Interviewer: A serine in a loop of the target, ringed by binder side chains, marks this site. The target is acyl carrier protein from Eisenbergiella, and the binder is a nanobody, numbered sequentially rather than by an antibody scheme.

The target sequence: METVQEKVIHLIQKIGVEEEVKPEASLMDDLGLESLQIYTMLSDLEILFSIRIPEKVLMRVDTVQDMVNEIQKILGVS

The starting nanobody: EVQLVESGGGLVQPGGSLRLSCTASGMISSKNVMGWYRQAPGNQRELAATIISDGDLNYADSVKGRFTISRDKNTVYLQMNSLKPEDTAVYYCHLLLVDSNNYVSDYWGQGTQVTVSS

How do they meet?

Designer: Every structure and outcome here is a computed prediction, untested by experiment. That serine, S50, meets binder V33, Y37, L47, T50 and H94. CDR3 runs along the target's N-terminus, while CDR1 lies by its C-terminal tail.

Interviewer: What does K31D in CDR1 do?

Designer: Its predicted effect is negative. K31 rests against target G76 and V77 and hydrogen-bonds to the G76 backbone; with aspartate, no reliable complex emerges. A negative charge may be unwelcome near the tail's carbonyl oxygens.

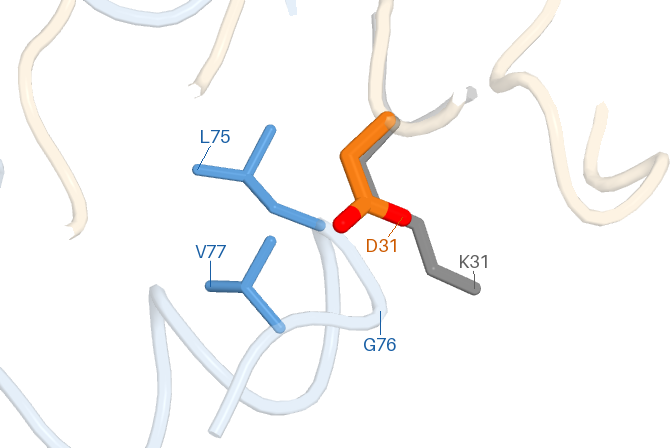
K31D beside target L75, G76 and V77, with the old side chain gray, the new one orange and target residues blue. Dashes in these pictures mark polar contacts in a single prediction; the text follows the consensus of the predictions, so the two can differ.

Interviewer: And N102S+Y103N, in CDR3?

Designer: That candidate is inferior by the score. N102 hydrogen-bonds to the backbones of target V4 and S78, and Y103 covers target M1, E2 and T3. The edited binder's placement is uncertain, and neither edit can be blamed alone.

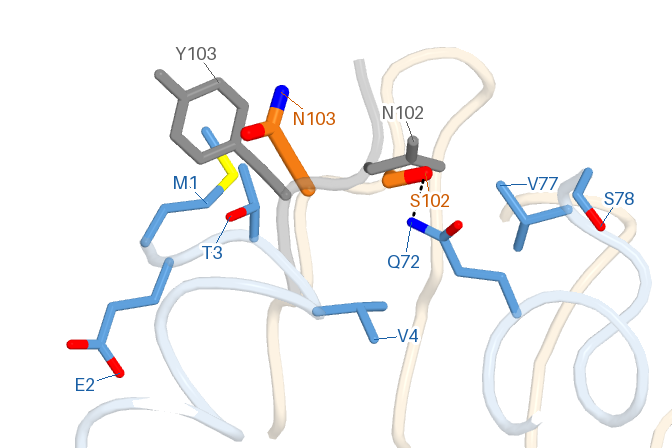
N102S+Y103N with target M1 through V4, V77 and S78.

Interviewer: What about N58K in CDR2?

Designer: It is expected to reduce affinity. N58 hydrogen-bonds to the backbone of target I51 and leans on target R52. The lysine version has no dependable binding geometry, plausibly because it trades that amide for a positive charge beside an arginine.

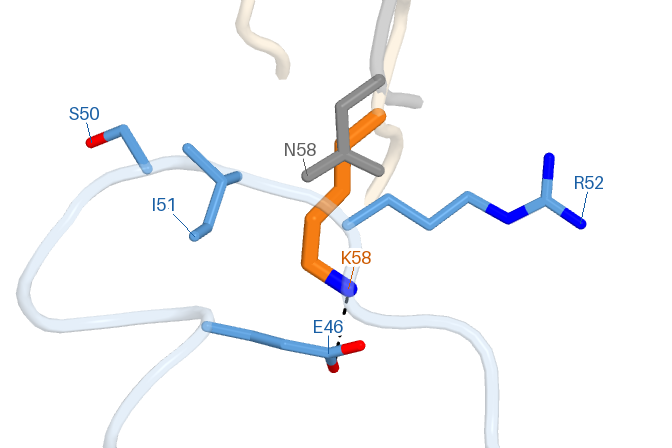
N58K near target E46, S50, I51 and R52.

Interviewer: How does V104Y in CDR3 fare?

Designer: It is computed to be unfavorable. V104 pairs its backbone with target E2 and nestles against target V4 and K7. With tyrosine the docking is unresolved; the ring may be too bulky to let the backbones meet.

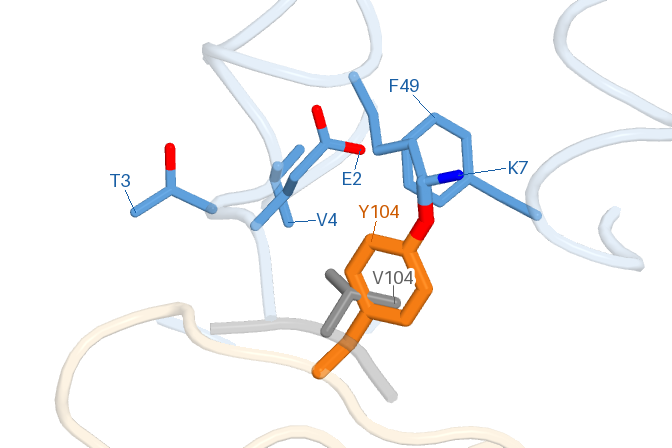
V104Y among target E2, V4, K7 and F49.

Interviewer: And I52T in CDR2?

Designer: The predicted effect is positive, so it enters the working design. Isoleucine presses on target I51, whereas threonine only grazes I51 and I74. Binder N58 now settles against I51, although binder K31 loses its hydrogen bond to G76. A smaller branched side chain may let CDR2 seat more comfortably.

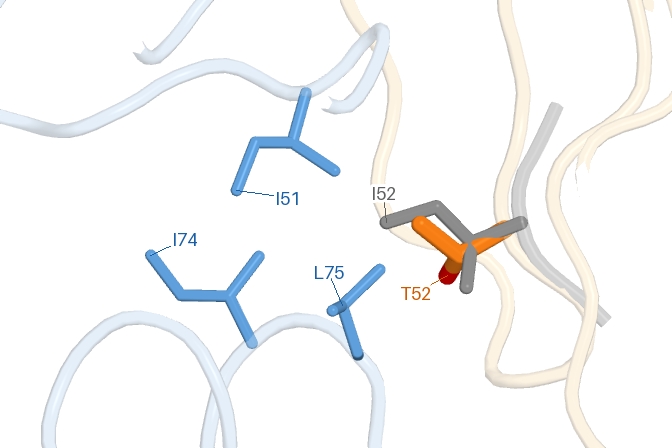
I52T beside target I51, I74 and L75.

Interviewer: What comes of Y103H in CDR3?

Designer: It is predicted to diminish binding sharply. Tyrosine lies across target M1, E2 and T3, and the histidine candidate cannot be placed with confidence. The contacts don't explain so large a loss.

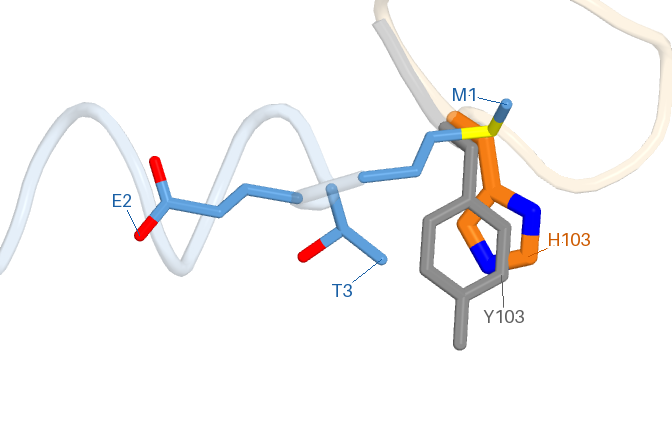
Y103H with target M1, E2 and T3.

Interviewer: How about L96E, also in CDR3?

Designer: By the score, it is far inferior. L96 makes a hydrophobic contact with target F49, and glutamate yields no trustworthy arrangement. Burying a carboxylate against a phenyl ring probably costs hydration with little in return.

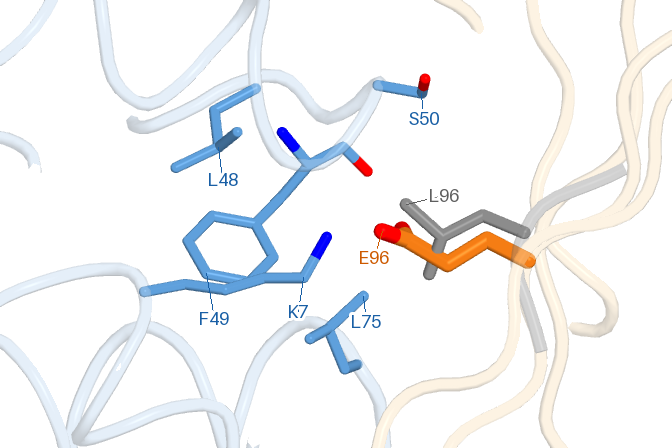
L96E near target L48, F49, S50 and L75.

Interviewer: What happens with T52A?

Designer: That is computed to be highly unfavorable. Threonine brushes target I51 and I74; with alanine the complex is uncertain. Since threonine also outranks isoleucine, intermediate size or its hydroxyl may matter, though such light contacts cannot settle which.

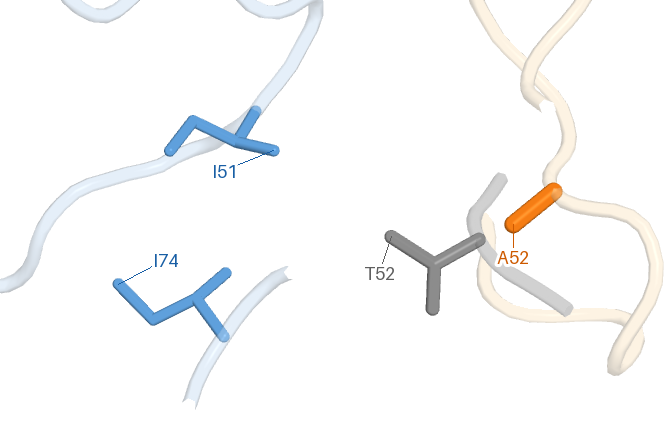
T52A beside target I51 and I74.

Interviewer: And T50L in CDR2?

Designer: The predicted effect is strongly negative. Binder T50 touches target S50 and hydrogen-bonds to its backbone. Leucine gives no convincing fit, perhaps because its side chain cannot make that bond and crowds an already surrounded serine.

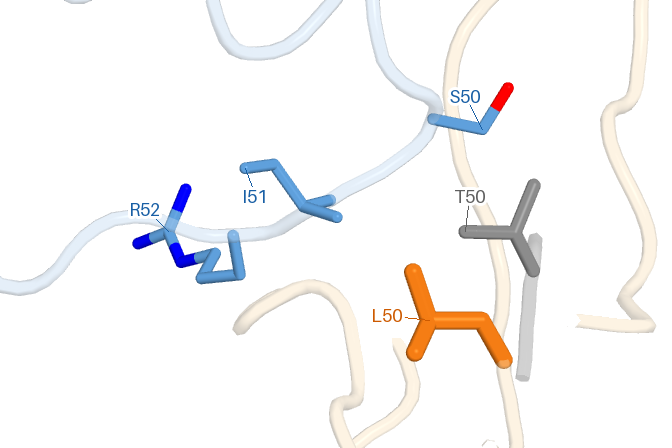
T50L with target S50, I51 and R52.

Interviewer: Where does N102L in CDR3 land?

Designer: It is superior by the score and joins I52T in the working design. Leucine keeps asparagine's backbone hydrogen bond with target V4 and adds contact with target V77, while binder V98 reaches target L75. A nonpolar side chain seems to suit this hydrophobic stretch.

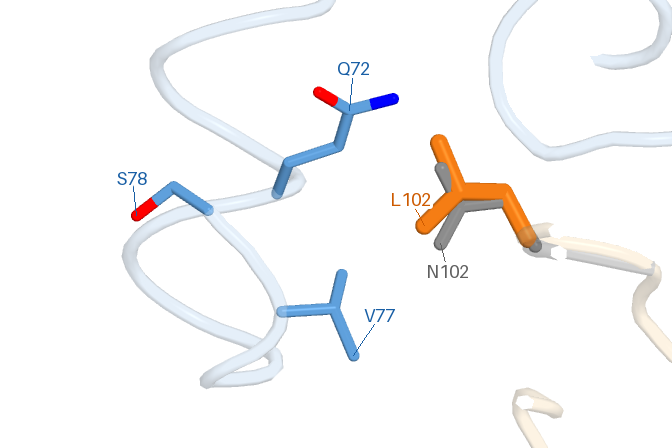
N102L near target Q72, V77 and S78.

Interviewer: What does V104L do?

Designer: It is expected to reduce affinity greatly. Valine's fit against target V4 and K7, with its backbone bond to E2, gives way to an unreliable model. Taken with tyrosine, this suggests room only for something compact. Valine's branching near the backbone may also favor the extended shape needed for pairing.

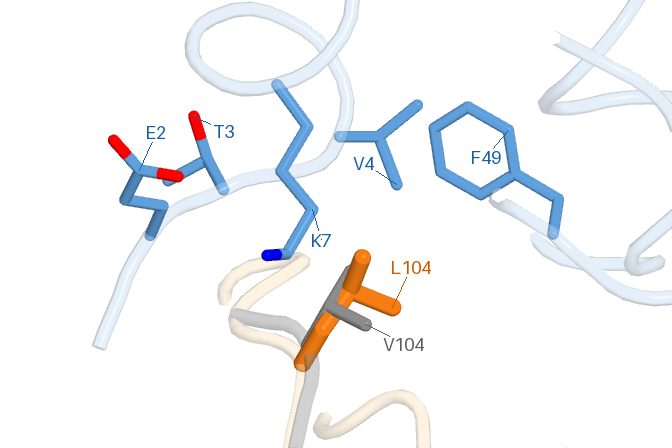
V104L among target E2, V4, K7 and F49.

Interviewer: And V33A+V104F, spanning CDR1 and CDR3?

Designer: The pair is far inferior by the score. V33 normally touches target S50, and V104 target V4 and K7, but this candidate finds no clear placement. Crowding at 104 would match the earlier edits there, though trimming V33 could contribute.

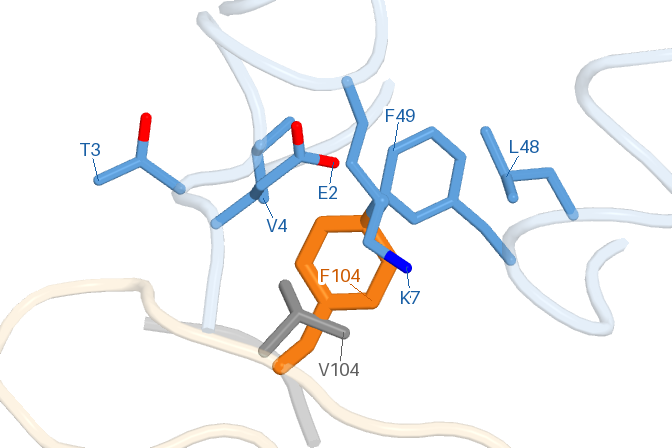
V104F beside target E2, V4, K7, L48 and F49.

Interviewer: How does D54T+L96Q, in CDR2 and CDR3, compare?

Designer: Together they are predicted to diminish binding substantially. D54 only skims target G76, while L96 sits on target F49; the new contacts are too uncertain to read. I suspect the polar side chain facing F49, as with L96E, but the edits aren't separated.

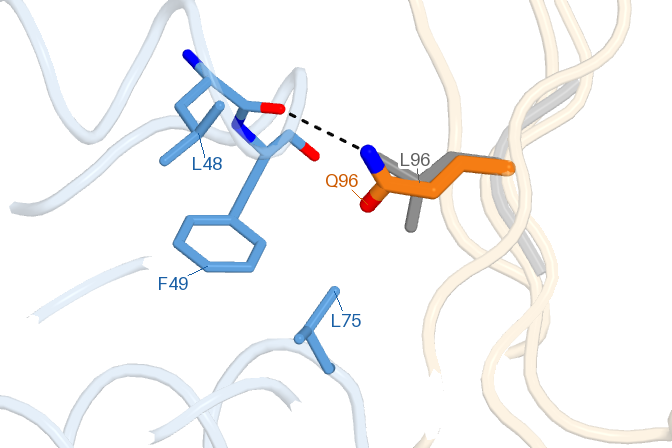
L96Q with target L48, F49 and L75.

Interviewer: What about L102D?

Designer: It is computed to be very unfavorable. Leucine lies against target V77 while its backbone bonds to target V4, and aspartate leaves the complex poorly defined. A charge likely suits neither the nonpolar V77 nor the nearby C-terminal carboxylate.

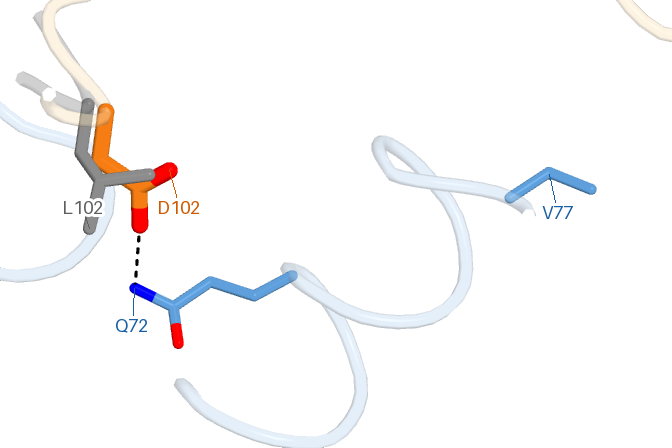
L102D near target Q72 and V77.

Interviewer: And K31G in CDR1?

Designer: That is expected to enhance affinity, and the working design takes it on. Where lysine rested on target G76 and V77, glycine makes only glancing contact with L75 through V77. Binder N32 gains a backbone-to-backbone hydrogen bond with L75, and binder V98 shifts its packing from L75 to target V4. Binder T50 and L102 lose their packing against S50 and V77, respectively. Glycine's small size and flexibility may let the backbones approach, outweighing those losses.

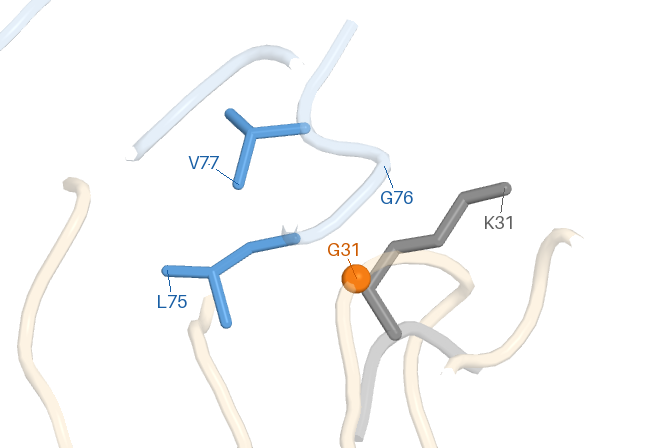
K31G beside target L75, G76 and V77.

Interviewer: What is the result of S30T+D106V, in CDR1 and CDR3?

Designer: The pair is predicted to boost binding, and both are carried forward. S30 scarcely reaches target L75 and G76, whereas T30 sits against target V77, possibly helped by its extra methyl group. Binder H94 also recovers the hydrogen bond to target S50 seen at the start. Position 106 has no lasting target contact before or after, but it could act indirectly, so neither edit gets sole credit.

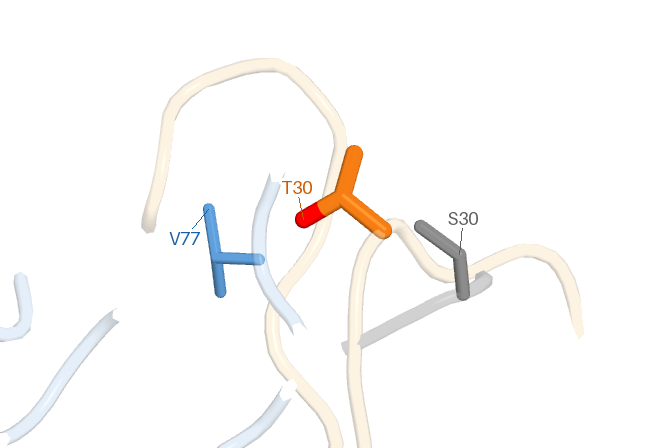
S30T with target V77, the old binder laid onto the new pose.

Interviewer: How does Y103S fare?

Designer: The predicted effect is roughly neutral, so the working design keeps tyrosine. Serine retains contact with target M1 but gives up E2 and T3. The ring therefore seems dispensable in this background, which leaves the histidine result unexplained.

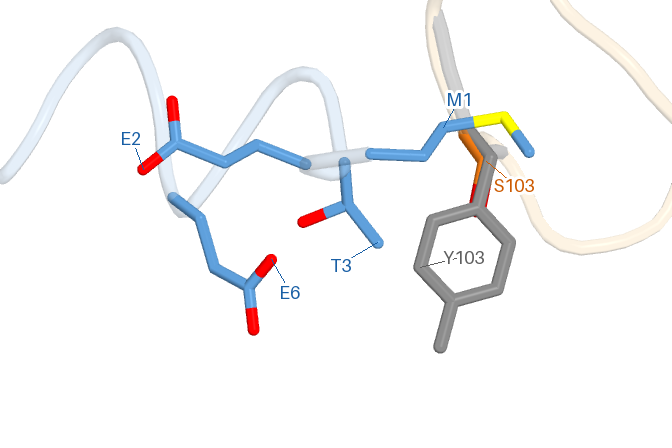
Y103S near target M1, E2, T3 and E6.

Interviewer: Which design is best overall?

Designer: The one carrying S30T+K31G+I52T+N102L+D106V. It is far superior to the start by the score, and its interface is predicted with confidence.

Its sequence: EVQLVESGGGLVQPGGSLRLSCTASGMISTGNVMGWYRQAPGNQRELAATITSDGDLNYADSVKGRFTISRDKNTVYLQMNSLKPEDTAVYYCHLLLVDSNLYVSVYWGQGTQVTVSS

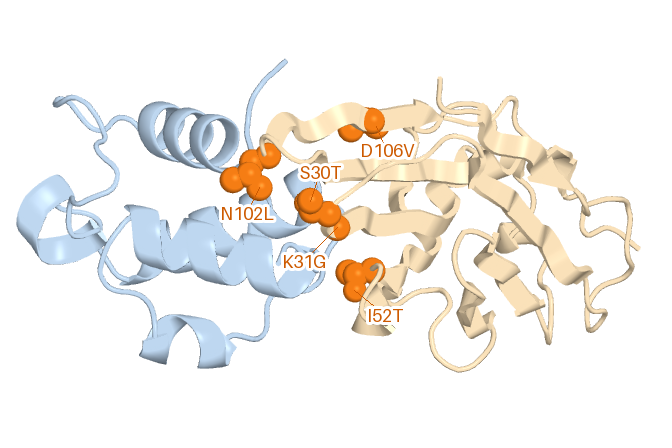
The whole final complex, with the target pale blue, the binder pale orange and side chains that differ from the start as orange spheres.

Interviewer: So what does this target want from a binder?

Designer: The predictions favor backbone pairing at both ends of the target: binder V104 and L102 with target E2 and V4, and binder N32 with target L75, whose backbone also bonds to binder S53. Around those bonds they prefer compact valine at 104, nonpolar leucine at 102 and glycine at 31, with binder V98 bridging target V4 and V77. Binder T30 also meets V77, though its support comes only in combination with V106.

At the central loop, they favor keeping hydrogen-bonding side chains: binder Y37, T50 and H94 for target S50, and neutral N58 for target I51. Nearby, hydrophobic binder L96 covers target F49, and threonine does better at binder position 52 than isoleucine or alanine.

On the binder, they argue against aspartate at 31 or 102, lysine at 58, leucine at 50, larger side chains at 104, and charge, perhaps any polarity, at 96. Position 103 accepts tyrosine or serine in the final background, but histidine is predicted to be a poor choice in the earlier one.